Target, a bacterial transcriptional regulator: MQITSRFTVAIHTMLCIAHYEGKKKMTSAALAGSTGADATIIRRLLGQLQTAGYVKVNAGVGGAHLIKPLKDITLLDLFRAVDAETRNLFRFYENPDCVCPVGNNIHSVLDGHLCEVQQAMYNKMQEINLQTLYEEIEPLLSKDGENLSS

Starting design, a 91-residue minibinder: GFEEFEELLEKYNKKFEEKLKESGKSFEEVFEEFAKIMIKPILKLKEEERKEAILMLYDIAFSRTLERGLEYDEEEMEKIVDKAIEEAKKQ

Modelled complex:
Amino acid sequence: MQITSRFTVAIHTMLCIAHYEGKKKMTSAALAGSTGADATIIRRLLGQLQTAGYVKVNAGVGGAHLIKPLKDITLLDLFRAVDAETRNLFRFYENPDCVCPVGNNIHSVLDGHLCEVQQAMYNKMQEINLQTLYEEIEPLLSKDGENLSS
Amino acid sequence: GFEEFEELLEKYNKKFEEKLKESGKSFEEVFEEFAKIMIKPILKLKEEERKEAILMLYDIAFSRTLERGLEYDEEEMEKIVDKAIEEAKKQ
Repeated sequence: MQITSRFTVAIHTMLCIAHYEGKKKMTSAALAGSTGADATIIRRLLGQLQTAGYVKVNAGVGGAHLIKPLKDITLLDLFRAVDAETRNLFRFYENPDCVCPVGNNIHSVLDGHLCEVQQAMYNKMQEINLQTLYEEIEPLLSKDGENLSS
Repeated sequence: GFEEFEELLEKYNKKFEEKLKESGKSFEEVFEEFAKIMIKPILKLKEEERKEAILMLYDIAFSRTLERGLEYDEEEMEKIVDKAIEEAKKQ
């Protein structure tokens, strides 16, 4: 299972929707072309993002539109919206070998540290919102578009 | 060409929407009728254009499903499109 592919495609998708608002319809086909992800994956993500209240998919070939400000959507919000199966990043063998001293004690030593690592990741994701990413990428997109269009 | 296909798609997409408002048929039944109409002009397109045209059919099915508050069934829509393709090729 690749946690990062759905999550990173969701970020990419949201930034495309924001950038092309009022310029180009963000259909599943257009987003598949930009992200390189299969259109089936894009449709699943758009459904999840709409359920979370971040986008609305207009009927027909009308495309997806933002309905929540980018500043109000954190990376953690997106991670939770599109990754329903991954809640614990670290799978640990449930192997209580009472005759092996290391196996008998490994959970008591390691579980707390892994919980802290996972929580640190969530805390960082909470600190980053999509508006920050949009402000970082937008100048790069405008320069490329102006060079090709002008 | 593809422009002529796009004009046909818009025309029949409007008819698809109208038929969805009529009672007595399921979403799948109405989409099947729409797909059967659109597959014929799709098969006349160049191969690269056919892939894009088929994706547009799925976009329409997907967005119309969401508009109605229904759950999108990717496998069922694929079966409908595949059936339409097979029937069009046998003629």

The site combined helical target residues, including Ser28, Ala29, Thr40 and Arg43, with a strand and loop running from Lys56 to Val61. The binder met it mainly through its third helix. Every structure and binding verdict here came from prediction, not measurement. Each step made swaps in the template, the best binder up to that point.

## Step 1: binder positions 62 and 72

The swaps p.Phe62Lys and p.Tyr72Glu made the design less likely to bind, by the model. Phe62 had rested against target Arg43, Leu46 and Val57, and Tyr72 against Arg43. The variant could not be placed reliably, perhaps because charges had replaced nonpolar packing surfaces.

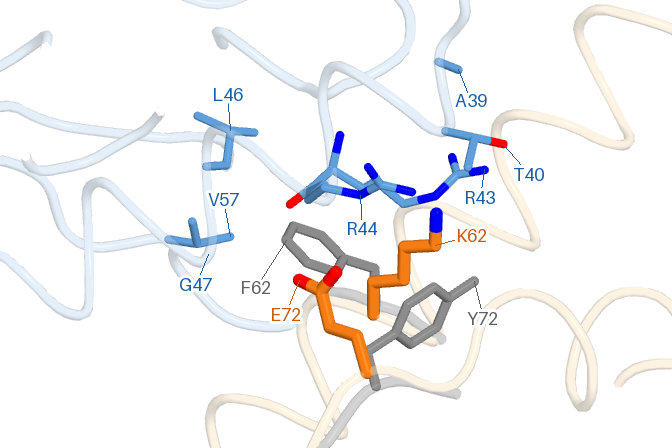
The p.Phe62Lys and p.Tyr72Glu variant laid onto the template's pose near target Arg43, Leu46 and Val57, with old side chains gray, new ones orange and target residues blue. Each close-up shows one of several predicted models, with close polar atoms joined by dashes; the text goes by what most predictions agree on, which may be fewer bonds.

## Step 2: binder position 63

With p.Ser63Asn, predicted binding became less likely. Serine had sat against target Ala59 and Gly60, hydrogen-bonding to the Gly60 backbone. Asparagine gave no dependable pose and may have been too bulky so near the loop.

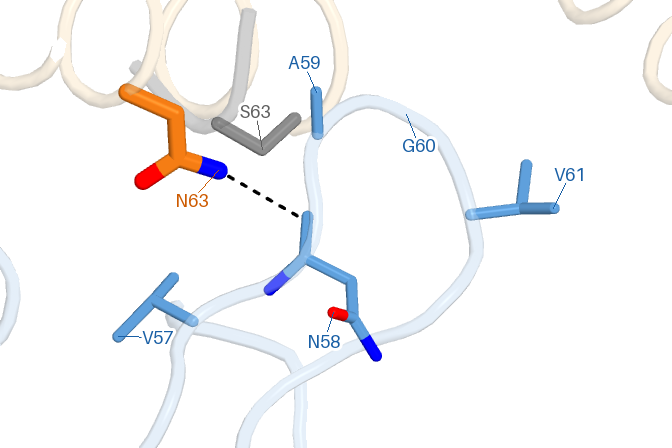
p.Ser63Asn beside target Ala59 and Gly60.

## Step 3: binder positions 13, 58 and 74

The model rated p.Asn13Ser, p.Tyr58Lys and p.Glu74Asn together as less likely to bind. Asn13 had only grazed the target loop, but Tyr58 had leaned on target Arg43, while Glu74 had salt-bridged it and hydrogen-bonded to target Thr40. The new arrangement was uncertain; adding a positive charge and removing a negative one beside arginine plausibly hurt.

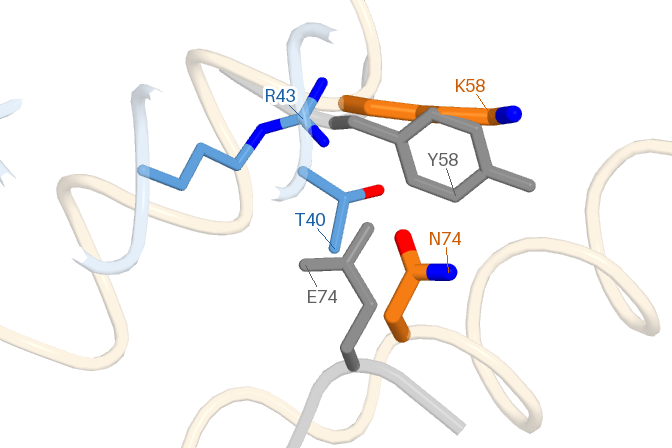
p.Glu74Asn and p.Tyr58Lys near target Thr40 and Arg43.

## Step 4: binder position 63

The swap p.Ser63Ala was more likely to bind, by the model, and entered the template. Alanine kept the contact with target Ala59 but gave up those with Gly60. Binder Leu9 now touched target Val61, and binder Asn13 hydrogen-bonded to the Ala59 backbone. Meanwhile, binder Asp59 lost its bond to the target Ala29 backbone, and binder Ile60 left Val61. A small, helix-favoring residue may have let the binder settle differently against the loop.

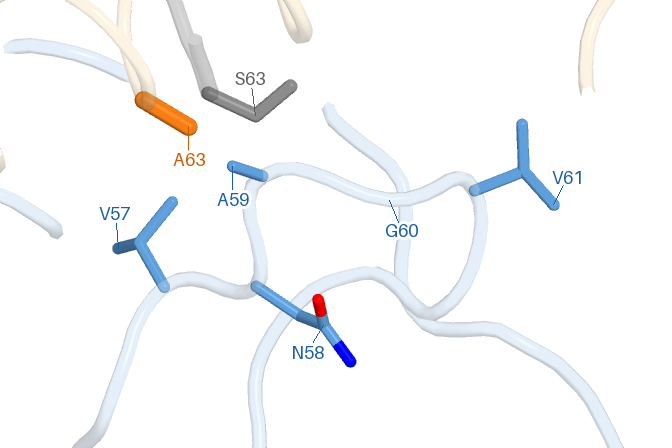
p.Ser63Ala beside target Val57 through Val61.

## Step 5: binder positions 13 and 59

Pairing p.Asn13His with p.Asp59Asn left the design far less likely to bind in the model. Asp59 had hydrogen-bonded to the side chain and backbone of target Ser28 and salt-bridged target Arg43. Its amide replacement lacked the charge, while histidine may have disturbed Asn13's new backbone bond. No trustworthy pose showed which mattered.

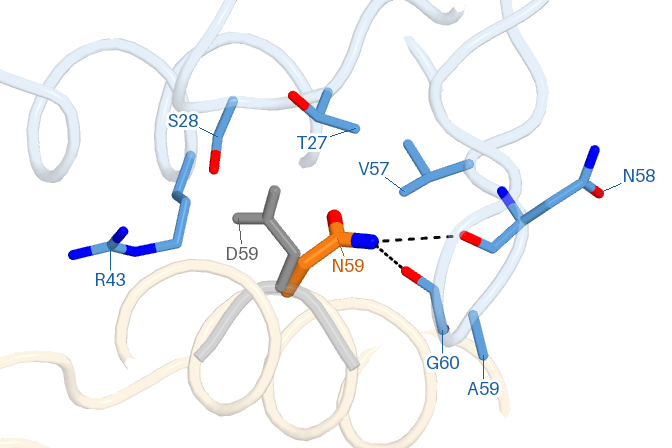
p.Asp59Asn near target Ser28 and Arg43.

## Step 6: binder positions 13, 52 and 74

Binding was predicted to be less likely after p.Asn13Leu, p.Glu52Arg and p.Glu74Ser. Glu52 had merely brushed target Ala29. The placement was unresolved, but leucine's side chain could not hydrogen-bond to target Ala59, nor could serine salt-bridge target Arg43.

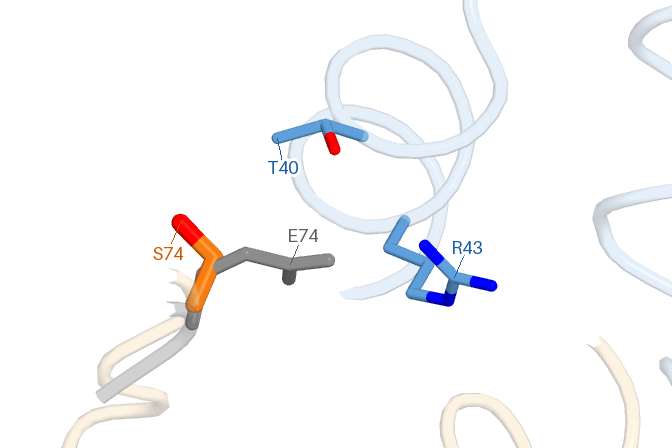
p.Glu74Ser near target Thr40 and Arg43.

## Step 7: binder positions 59, 64 and 74

Combining p.Asp59Gly, p.Arg64Gln and p.Glu74Lys made binding far less likely, by the model. Both acidic partners of target Arg43 were gone, one replaced by a potentially repulsive lysine. Arg64, which had lain against target Ala59, changed too, and no reliable pose separated these effects.

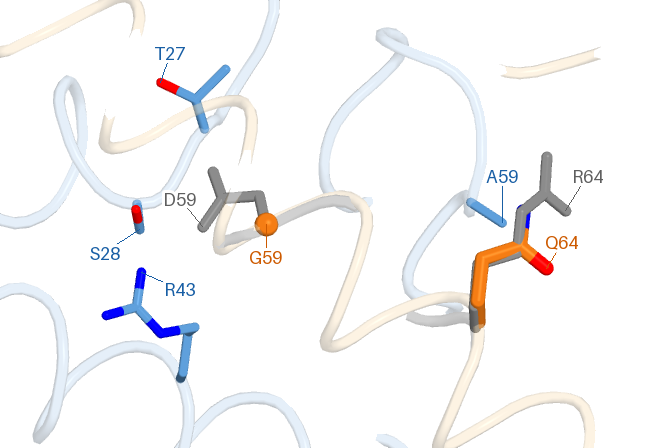
p.Asp59Gly and p.Arg64Gln laid onto the template's pose near target Ser28, Arg43 and Ala59.

## Step 8: binder positions 63 and 74

A design carrying p.Ala63Glu and p.Glu74Tyr was judged far less likely to bind. Its orientation remained uncertain. Glutamate probably crowded the spot where alanine had met target Ala59, and tyrosine removed a charge partner of target Arg43.

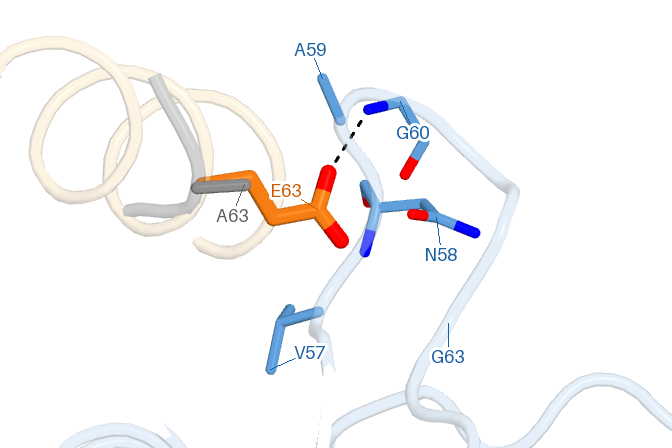
p.Ala63Glu beside target Val57 through Gly60.

## Step 9: binder positions 9, 13 and 60

The swaps p.Leu9Glu, p.Asn13Gly and p.Ile60His lowered the modelled likelihood of binding. Leu9 had contacted target Val61, Asn13 had bonded to target Ala59, and Ile60 had only skimmed the loop. No firm pose emerged. Charge may have suited valine poorly, and glycine may have loosened the first helix.

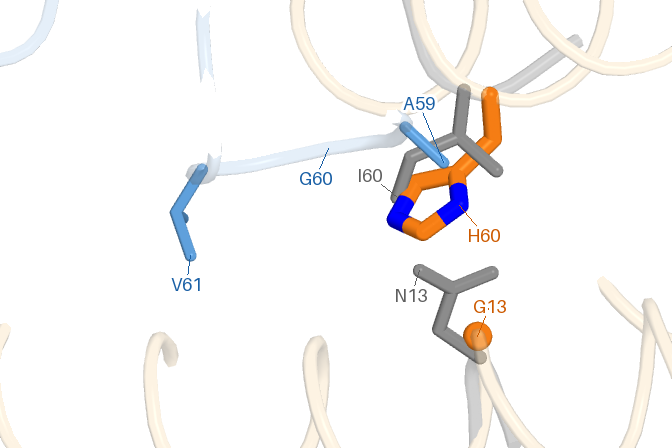
p.Ile60His and p.Asn13Gly beside target Ala59, Gly60 and Val61.

## Step 10: binder positions 52 and 55

With p.Glu52Ala and p.Leu55Arg, the binder was less likely to bind, by the model. Glu52 had been peripheral, whereas Leu55 had covered target Ala29 and Ala39. The variant was not placed with confidence; arginine was plausibly a poor match for this nonpolar patch near target Arg43.

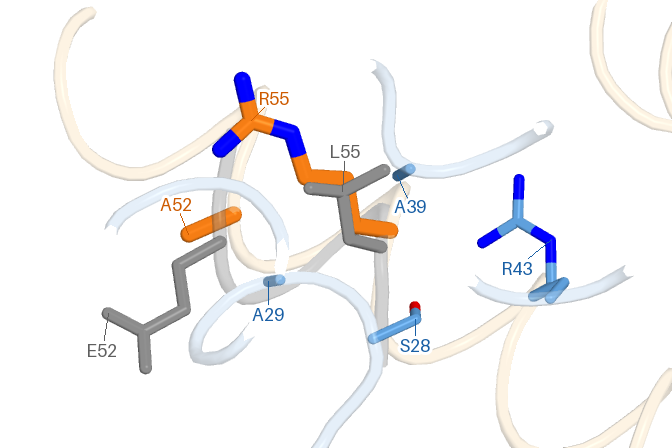
p.Leu55Arg and p.Glu52Ala near target Ala29, Ala39 and Arg43.

## Step 11: binder positions 6 and 60

Together, p.Glu6Gln and p.Ile60Thr made predicted binding far more likely, and both joined the template. Gln6 reached target Val61, where glutamate had made no lasting contact. Thr60 hydrogen-bonded to the backbone of target Gly60, which isoleucine had hardly reached. Binder Leu9 gained contact with Gly60, and binder Glu10 met Val61 and bonded to its backbone, although binder Asn13 lost its hydrogen bond. The exposed loop backbone seemed to welcome polar partners, but neither swap was tested alone.

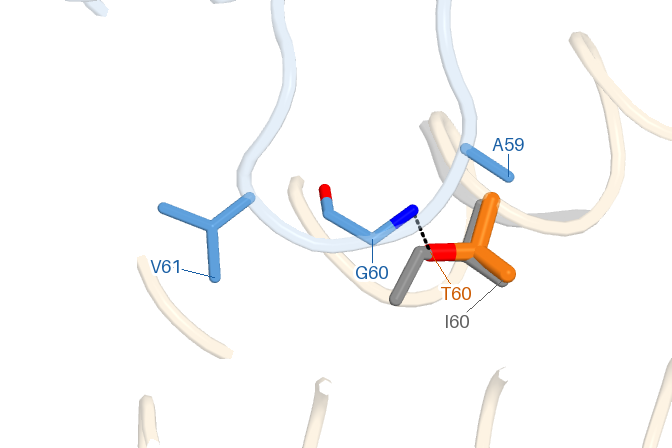
p.Ile60Thr beside target Ala59, Gly60 and Val61.

## Step 12: binder position 59

On its own, p.Asp59Leu was far less likely to bind, by the model, and yielded no credible pose. Leucine's side chain could offer neither hydrogen bonds to target Ser28 nor charge to target Arg43. This isolated swap pointed to aspartate as a polar anchor.

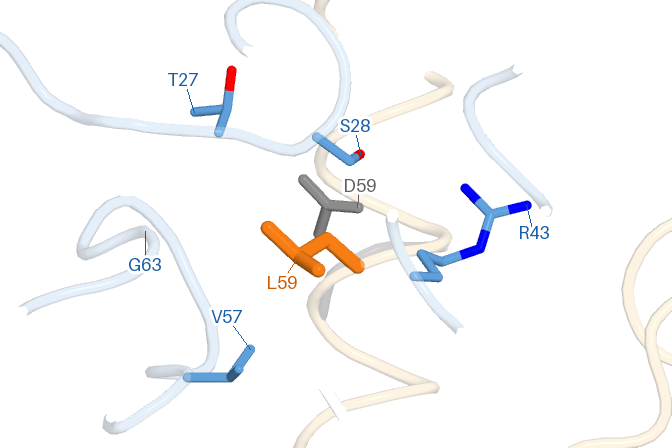
p.Asp59Leu near target Ser28 and Arg43.

## Step 13: binder positions 59, 62 and 72

The model found binding far less likely with p.Asp59Asn, p.Phe62Thr and p.Tyr72Gln. All three original residues had touched target Arg43, and Phe62 had also reached target Leu46 and Val57. Losing a charge and both rings probably weakened this cluster, though the new contacts could not be established.

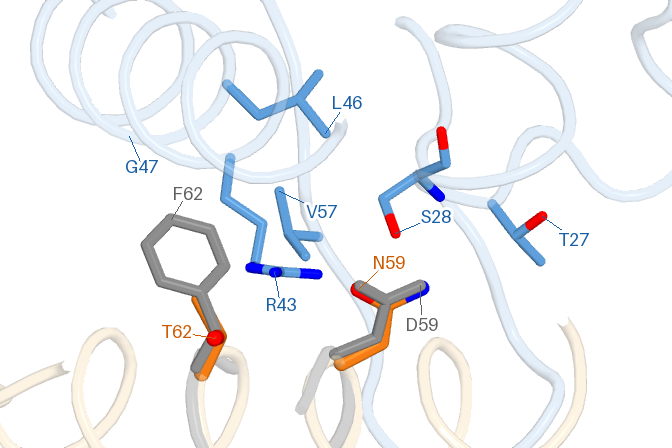
p.Phe62Thr and p.Asp59Asn laid onto the template's pose near target Ser28, Arg43, Leu46 and Val57.

## Step 14: binder positions 37, 62 and 74

The swaps p.Ile37Val, p.Phe62Leu and p.Glu74Asp gave a design more likely to bind, by the model, which became the template. Position 37 made no persistent target contact before or after. Leu62 still met target Arg43 and Val57, but not Leu46. Asp74 kept the Arg43 salt bridge and touched target Thr40 without the former hydrogen bond. Binder Glu67 gained a salt bridge to target Lys56, while binder Asp59 lost its own to Arg43. Shorter side chains of similar chemistry may have improved the fit, but no single swap could be credited.

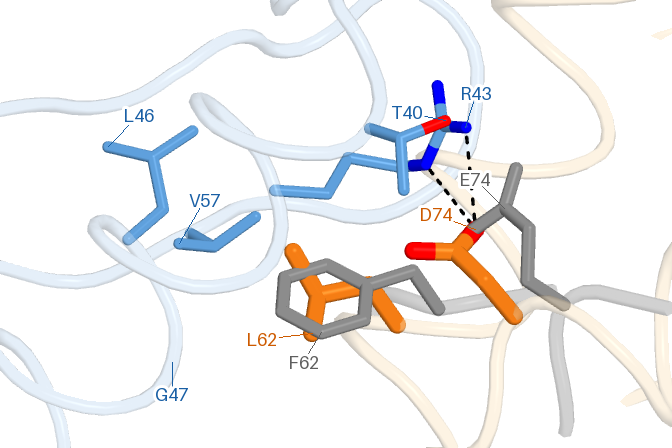
p.Phe62Leu and p.Glu74Asp near target Thr40, Arg43, Leu46 and Val57.

## Step 15: binder positions 9, 55 and 58

After p.Leu9Met, p.Leu55Arg and p.Tyr58Phe, the design was computed to be far less likely to bind. Met9 and Phe58 kept their predecessors' contacts with target Gly60 and Arg43, respectively. Arg55 retained target Ala29 but lost Ala39. Binder Asp59 no longer packed against target Ser28, while binder Asp74 gained a hydrogen bond to target Thr40. As in step 10, arginine was a suspect, but these modest shifts did not explain so large a drop.

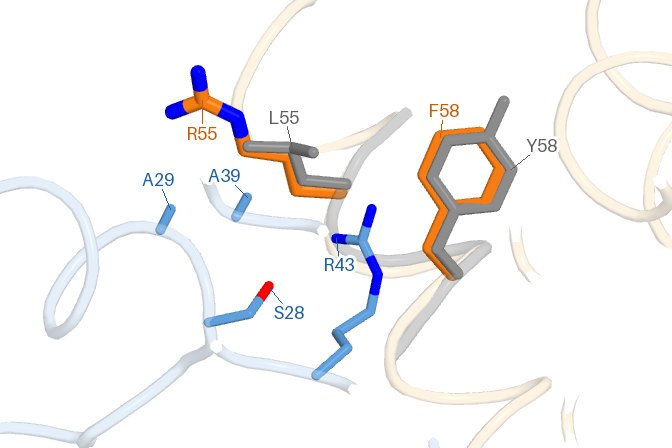
p.Leu55Arg and p.Tyr58Phe near target Ala29, Ala39 and Arg43.

## The resulting design

The best design came from step 14: GFEEFQELLEKYNKKFEEKLKESGKSFEEVFEEFAKVMIKPILKLKEEERKEAILMLYDTALARTLERGLEYDDEEMEKIVDKAIEEAKKQ

It carried p.Glu6Gln, p.Ile37Val, p.Ile60Thr, p.Phe62Leu, p.Ser63Ala and p.Glu74Asp. By the model, it was far more likely to bind than the start, and its interface was confidently predicted.

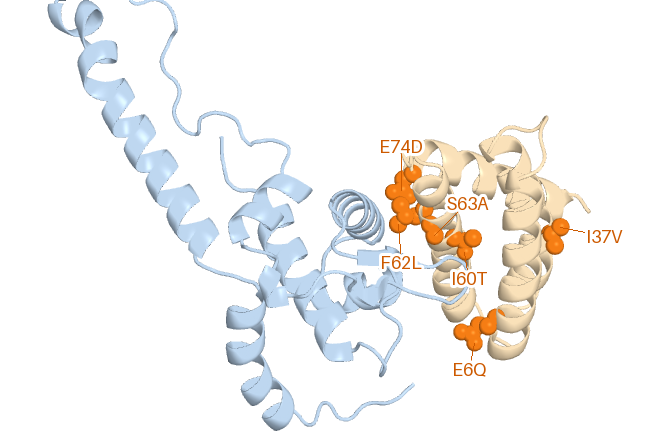
The final complex, with the target pale blue, the binder pale orange and side chains differing from the start as orange spheres.

## What the predictions favored

Single swaps gave the clearest guidance: aspartate at binder position 59, hydrogen-bonding to target Ser28, and a small alanine at position 63, against target Val57 through Ala59.

Grouped swaps suggested the rest. Target Arg43 suited an acid at binder position 74, a hydrophobic residue at 62, and the retained Tyr58 and Tyr72. Binder Leu55 matched the patch at target Ala29 and Ala39. The target's Gly60 and Val61 were served by binder Thr60 and Glu10 through backbone hydrogen bonds, with packing from binder Gln6 and Leu9.

The predictions argued against replacing binder Asp59, enlarging position 63, removing the acid at 74, putting polar residues at 62, or bringing positive charge near target Arg43.